The binder covered a patch of short helices and loops on a nuclear transport factor 2 family protein from Alphaproteobacteria. Prolines, alanines and other nonpolar residues formed the middle of this surface, with charged side chains around its rim.

Target sequence: MSESKDAVLRFYEAAASGDPDALAATVHEDFRAEAPPMLPWGGVTEGRDAVIARILPQLAANLNLETLKIASIYGEGEKVFVTLTAETLRGEPVMLGEDWTLRDGKPAAVRVYWFDPRPITDALAD

Starting minibinder, 64 residues: MKKKEEQIRSTIKAIIFLLKLLKMLFRWHRNGSDINDEEFFDFVFHVLRIAIRDVRRLQKLIKQ

Predicted structure:
Amino acid sequence: MSESKDAVLRFYEAAASGDPDALAATVHEDFRAEAPPMLPWGGVTEGRDAVIARILPQLAANLNLETLKIASIYGEGEKVFVTLTAETLRGEPVMLGEDWTLRDGKPAAVRVYWFDPRPITDALAD
Amino acid sequence: MKKKEEQIRSTIKAIIFLLKLLKMLFRWHRNGSDINDEEFFDFVFHVLRIAIRDVRRLQKLIKQ
């Protein structure tokens, strides 16, 4: 397992632990996240603290983070791509791709792709 | 779909996690986070709004 893959895996382990301080420690201070625009947390968020404060509450309110499973992980240099599955709090399956960029062996950015955002977007219409 | 009991449990866990995030935001503010005062209050209200929504969802699940 490459050093870059291990660094990304530590992020997912921290996310599953339910410890936001542990999660914050896994990424650079200037961490950047990009999410699909139709989601409540969509668009670009700059800065680790802002990503955690803005996005993580939405993820915790919509997904059962304990169900997060990595389906595949690929990496070359400081690029890592992960496919993963999870369930909503209602038990609905979701599938995501996450495109990581590292800097100096630590995550600096992620771009998130949703295979089907409707489990989230349909729940908002309720 | 998960049965009602599992949805209740996972919603409670989500609320607990949101409260942990709120505590972390106050700690970051006290300890000199890069988040300025205006951003801090915006994030606090953001987390509170979501937590209230989740509590209301929990109430709905219990009444079903």

Every structure and every verdict on binding here was computed, not measured.

The binder's first helix laid F17, L21 and W28 along target P20, L56 and I52, while its second brought H46, V47 and I50 against target P57. At each step, a script made one or more replacements in the incumbent, the best binder so far.

The first step, F17Y/H46T, gave a predicted loss, so the starting design stayed. Binder F17 had rested against target G18, P20, L56 and A60, and binder H46 had hydrogen-bonded to the backbone of target R54. The variant could not be placed reliably on the target, leaving its contacts unknown and neither replacement singled out.

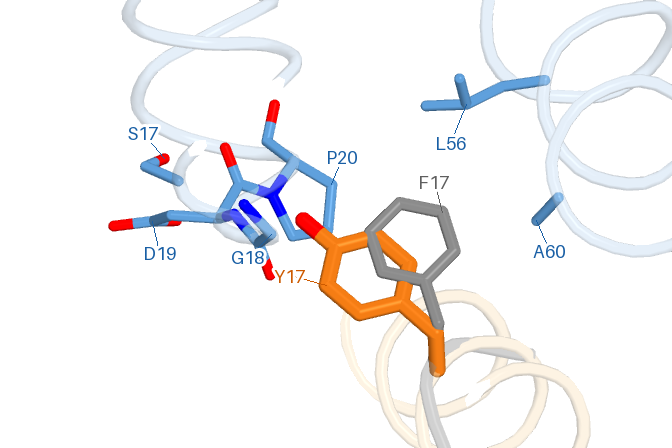
F17Y, laid onto the earlier design's pose, with the old side chain gray, the new one orange and target residues including G18, P20, L56 and A60 blue. Here and below, any dashes link polar atoms that lie close in one sampled model; the text follows the consensus of the predictions, so the two can differ.

With D34Q, predicted affinity rose, and the variant became the incumbent. This aspartate in the binder's connecting loop had sat near another negative charge, target E29. Glutamine instead hydrogen-bonded to the backbone of target E29, R48 and D49. A neutral amide probably helped by removing repulsion while supplying a hydrogen bond donor.

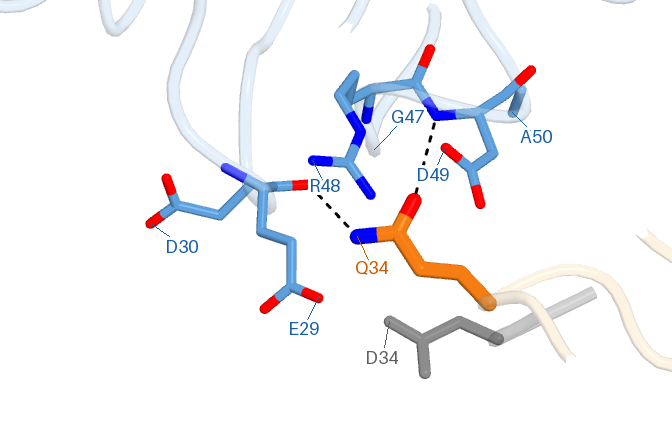
D34Q beside target E29, R48 and D49.

K2N/I35Y/V47F brought a large predicted loss and was discarded. Binder position 2 had no stable contact in either model. The loop tyrosine added contact with target A50, and the phenylalanine reached target A53 as well as P57, but binder Q34 lost its hydrogen bonds to target E29 and D49. The added bulk may have displaced the loop.

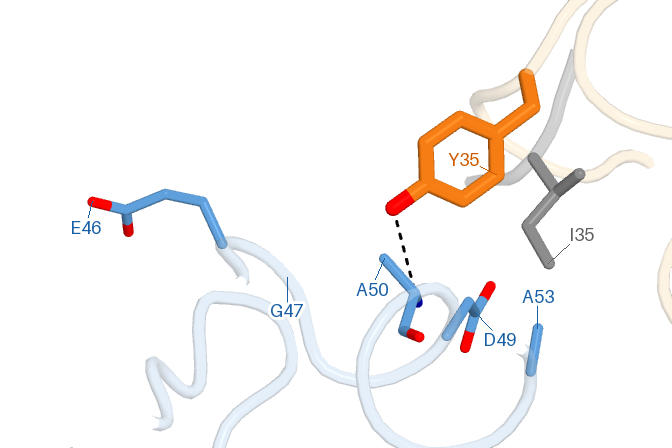
I35Y near target D49, A50 and A53.

Next came W28Q, and predicted affinity fell. The tryptophan, late in the first helix, had lain against target D49 and I52. Glutamine hydrogen-bonded to that aspartate, as did binder S33, but no longer reached the isoleucine. The new polar contacts apparently could not make up for a broad ring covering nonpolar surface, and tryptophan stayed.

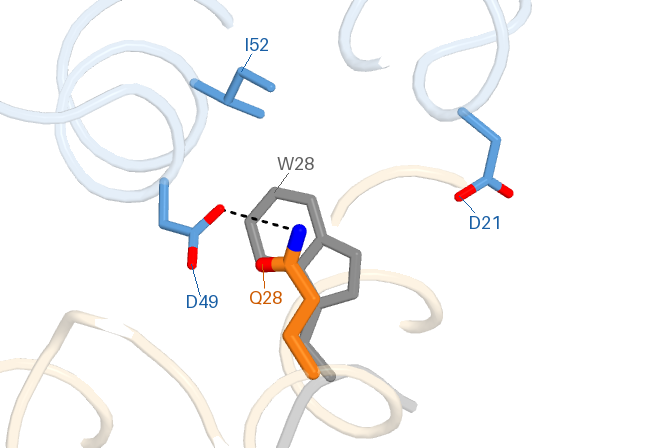
W28Q with target D21, D49 and I52.

S33A also lowered predicted affinity and was dropped. Serine and alanine at this binder loop position both only grazed target D49, so the contacts did not explain the result.

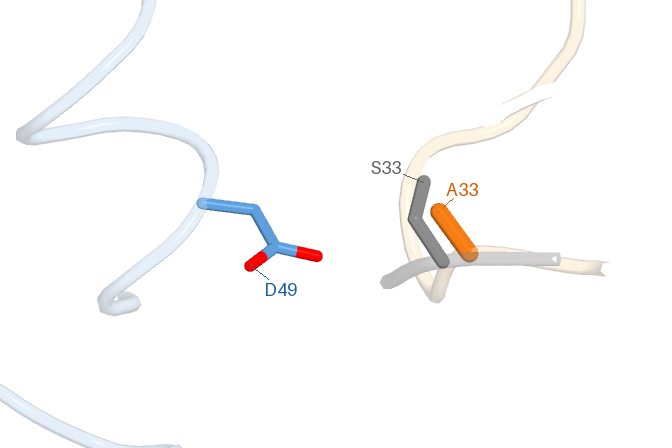
S33A next to target D49.

For H46Y/I50Y, the outcome was a predicted loss, leaving the incumbent in place. On the second helix, binder Y50 hydrogen-bonded to target Q58 and touched A61, but left target P57. Binder Y46 made no lasting contact, forfeiting histidine's bond to the backbone of target R54. These losses may have outweighed the additions, which included hydrogen bonds from binder R53 to target A61 and N62.

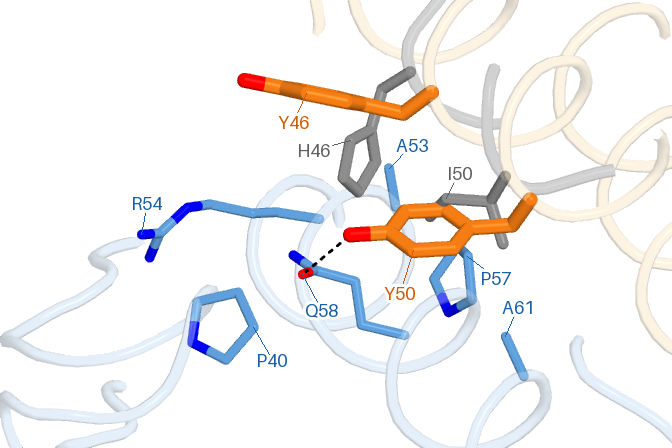
H46Y and I50Y around target R54, P57, Q58 and A61.

R9Q/L21W sent predicted affinity sharply down and was rejected. Binder R9 had only brushed target E66, whereas binder L21 sat centrally against target P20, L56 and P57. Tryptophan kept those partners and added target I52, but binder F17 lost target G18 and L56, and binder H46 lost its hydrogen bond. The large ring plausibly crowded its neighbours out of position.

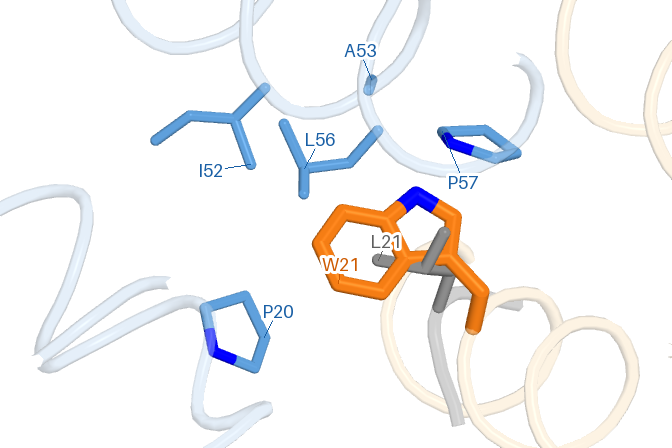
L21W among target P20, I52, L56 and P57.

F17Y/R30K/I50L produced a predicted gain, and all three were carried forward. Binder Y17 kept the ring's contacts with target G18, L56 and A60 while adding P20 and L65. Binder L50 held on to target P57 and Q58 and reached A61. Position 30 of the binder stayed off the interface. Broader nonpolar packing seemed the likely benefit, although no replacement was tested alone.

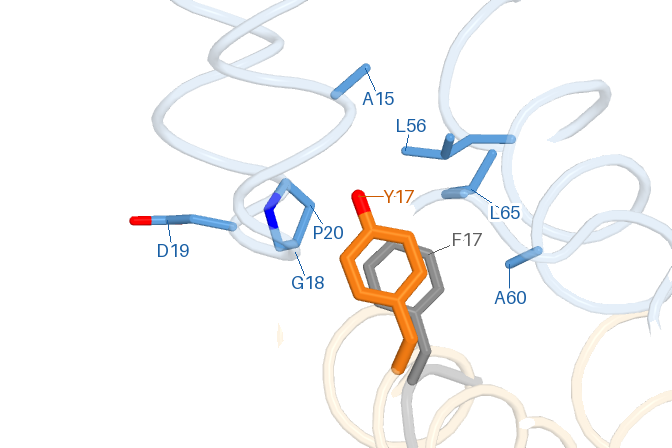
F17Y with target G18, P20, L56, A60 and L65.

After I35Y/K63A, predicted affinity increased again, giving a new incumbent. Tyrosine leaned on target D49 just as isoleucine had, and binder position 63 had no persistent partner before or after. Elsewhere, binder M1 and K2 engaged target R90, and K2 formed a salt bridge with target E87. Contacts at the replaced positions did not explain the gain, but Y35 was evidently acceptable without K2N and V47F in this design.

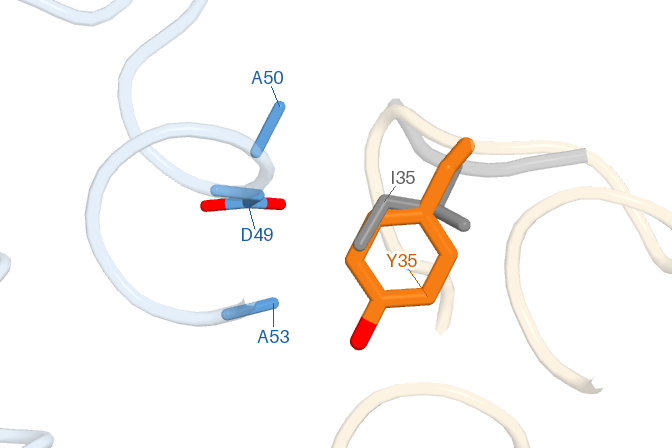
I35Y alongside target D49, A50 and A53.

Q7K/M24V/K60R led to a steep fall in predicted affinity and was set aside. Binder Q7 had nestled against target R90, which lysine hardly reached, perhaps because both were positively charged. Binder V24 still touched target P20, and binder position 60 remained out of contact. The whole binder shifted, and its first two residues lost their hold on target E87 and R90.

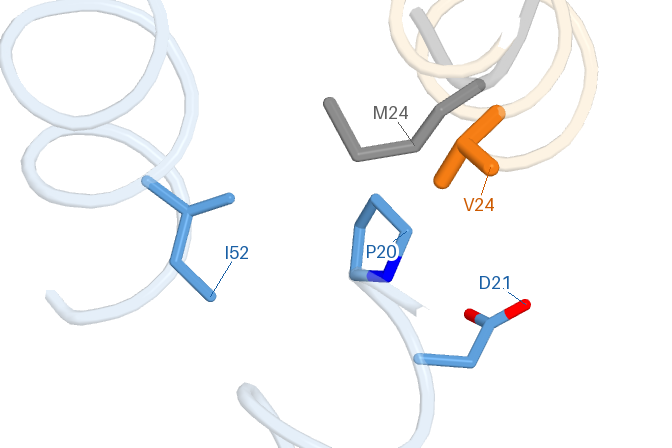
M24V near target P20, D21 and I52.

Pairing two first-helix replacements, E6R/W28Q, decreased predicted affinity, so neither was kept. Binder position 6 had no consistent partner with either charge. Glutamine again exchanged tryptophan's contact with target I52 for a hydrogen bond to target D49, and the binder's N-terminal contacts disappeared.

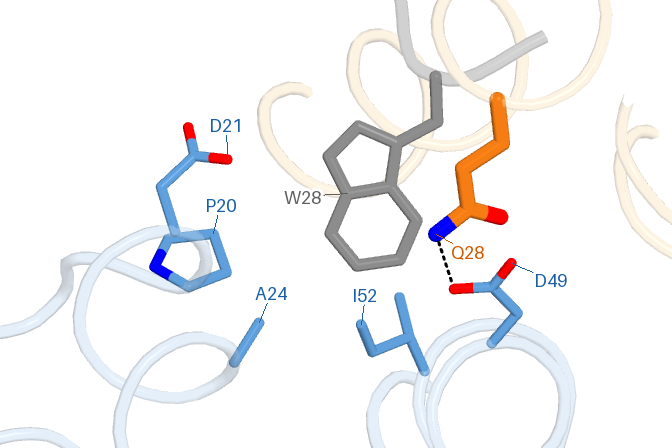
W28Q amid target D21, A24, D49 and I52.

W28Q was then tried alone on the same incumbent, for another predicted loss. Glutamine once more bonded to target D49 without reaching I52, and binder H46 came away from target R54. The decline therefore did not require E6R, strengthening the case for keeping the large aromatic side chain.

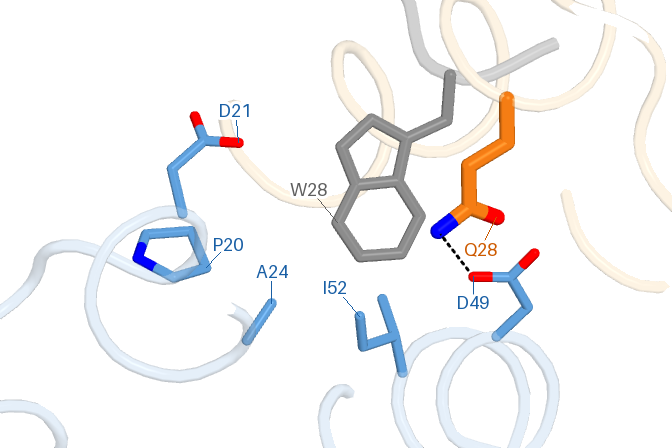
W28Q shown with target P20, D21, D49 and I52.

With Q7F/S10A/Y17F, predicted affinity dropped a long way, and the incumbent stood. Binder F7 touched target L89 and R90, but binder A10 could not make serine's hydrogen bond to the L89 backbone. Binder F17 lost target L65 while picking up D19 and P20, and the binder's N-terminal contacts went too. Removing two hydroxyl groups may have been costly, though their effects could not be separated from that of Q7F.

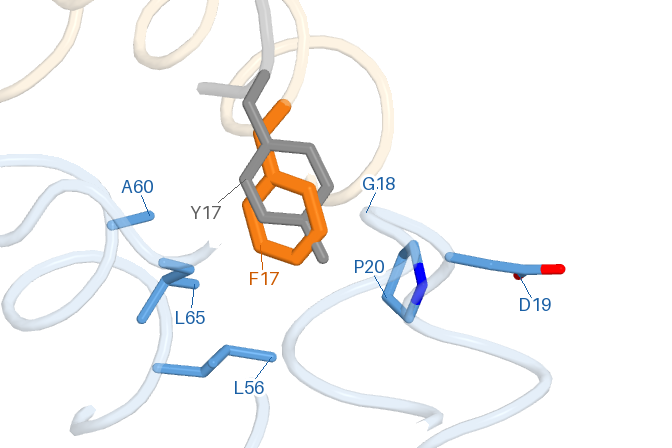
Y17F among target G18, D19, P20, L56, A60 and L65.

L21I/L25I raised predicted affinity, and both joined the incumbent. Their partners were unchanged: target P20, L56 and P57 for binder I21, and target A53 for binder I25. Nearby, binder Y17 gained a hydrogen bond to the backbone of target A15, and binder W28 reached target A53. Isoleucine has the same size as leucine but branches closer to the backbone, which may have let the helix settle more snugly.

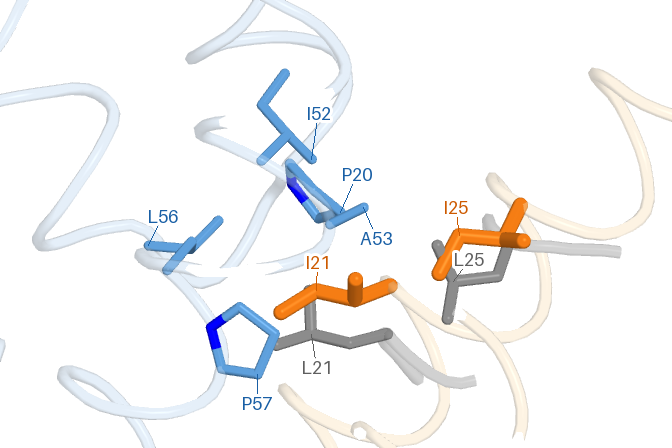
L21I and L25I facing target P20, A53, L56 and P57.

N31R came out as a predicted loss and was not retained. Neither asparagine nor arginine at this end of the binder's first helix made a stable target contact, so the interface offered no explanation.

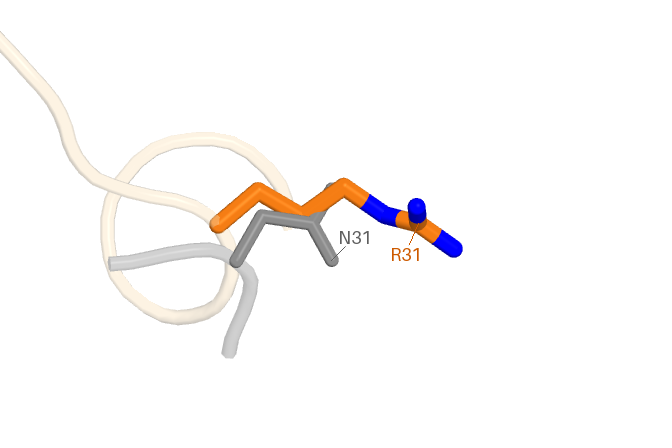
N31R, with no target residue near enough to be drawn.

Q7K/M24V left predicted affinity about level, and the incumbent remained. Lysine again only skimmed target L89 and R90. Valine kept target P20 but lacked methionine's reach to D21 and I52, and binder S10 lost its hydrogen bond. Since the pair was tolerated here, the earlier steep fall may have depended on K60R or on the design of that time.

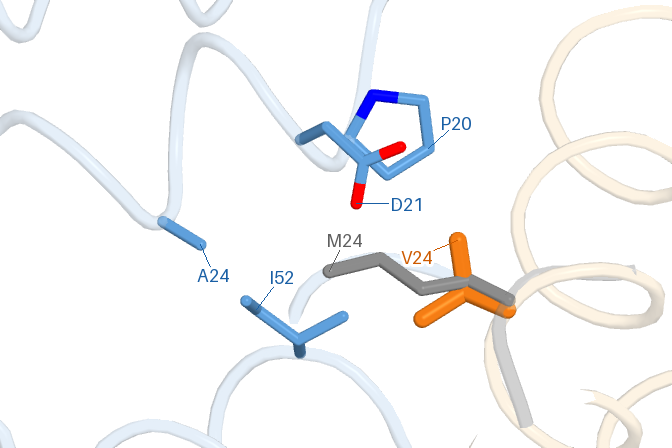
M24V beside target P20, D21, A24 and I52.

M24V/F43Y made no appreciable difference to predicted affinity and was not adopted. Valine again touched only target P20, while tyrosine on the second helix preserved phenylalanine's contacts with target A53 and R54. Binder K20 and Y35 lost hydrogen bonds to the target backbone, and binder W28 lost target A53, suggesting some slack in these contacts.

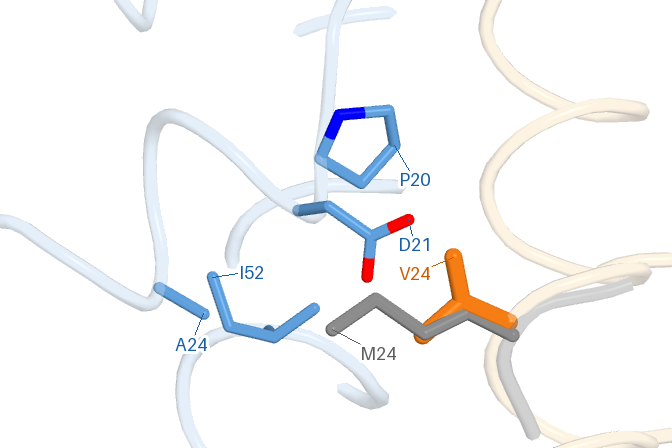
M24V with target P20, D21, A24 and I52.

The single replacement V47L caused a large predicted loss, so valine stayed. It had sat directly against target P57, and the leucine variant yielded no trustworthy binding arrangement. Together with the earlier step containing V47F, this suggested little room for anything larger, although no clash could be confirmed.

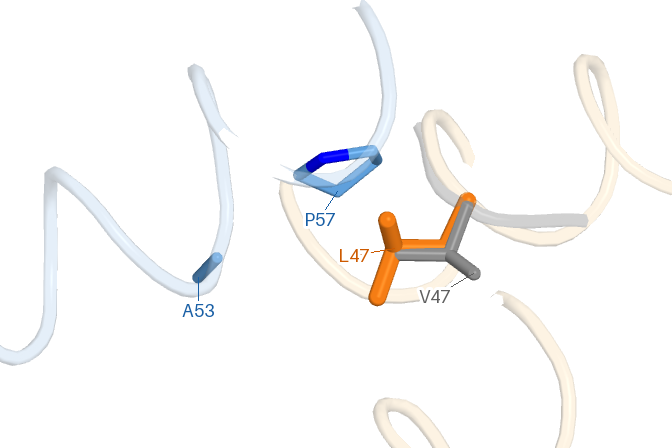
V47L, laid onto the earlier design's pose, near target A53 and P57.

Under S10Q, predicted affinity decreased, and serine was retained. Both side chains touched target N64, but only serine hydrogen-bonded to the backbone of target L89. Binder A14 also lost that leucine, and binder Y17 lost its bond to target A15. Glutamine was probably too long to preserve the close approach.

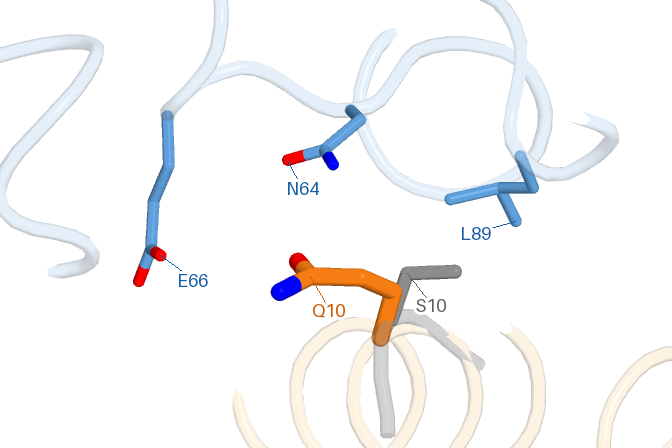
S10Q near target N64, E66 and L89.

The best design overall was the incumbent established by L21I/L25I. It carried F17Y/L21I/L25I/R30K/D34Q/I35Y/I50L/K63A, with a confidently modelled interface and predicted affinity far above that of the start.

Final sequence: MKKKEEQIRSTIKAIIYLLKILKMIFRWHKNGSQYNDEEFFDFVFHVLRLAIRDVRRLQKLIAQ

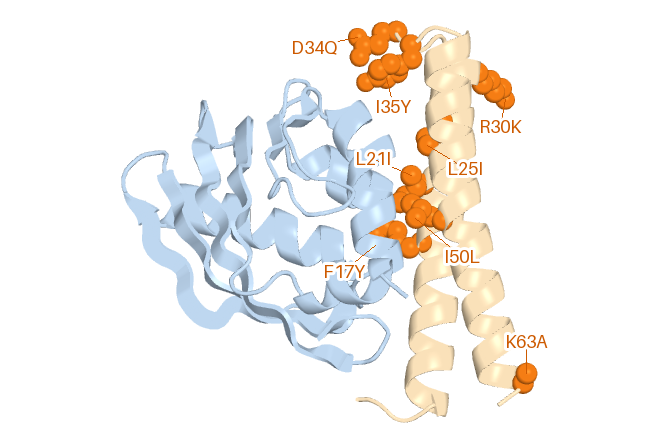
The whole final complex, with the target pale blue, the binder pale orange and side chains that differ from the start as orange spheres.

On this target, the predictions favored closely fitted nonpolar side chains over P20, A53, L56 and P57. In the binder, that meant isoleucines at 21 and 25, tested as a pair, and a compact valine at 47. Aromatic rings flanked this centre: binder W28 covered target I52, and binder Y17 reached target L65 while bonding to the backbone of target A15. Binder L50 extended the packing to target A61, though it arrived together with Y17 and K30.

Around the rim, the predictions favored polar groups that could reach the target backbone, such as binder S10 at target L89 and binder H46 at target R54. Neutral glutamine was preferred to aspartate at binder position 34, near target E29, even though its hydrogen bonds did not persist in the final model. Binder K2, K13 and R27 formed salt bridges with target E87, E66 and D21, respectively, while binder positions 24 and 43 tolerated some variation. The changes to avoid, by these predictions, were extra bulk at binder position 47 and probably 21, a longer side chain at 10, and trading the ring at 28 for a small polar contact.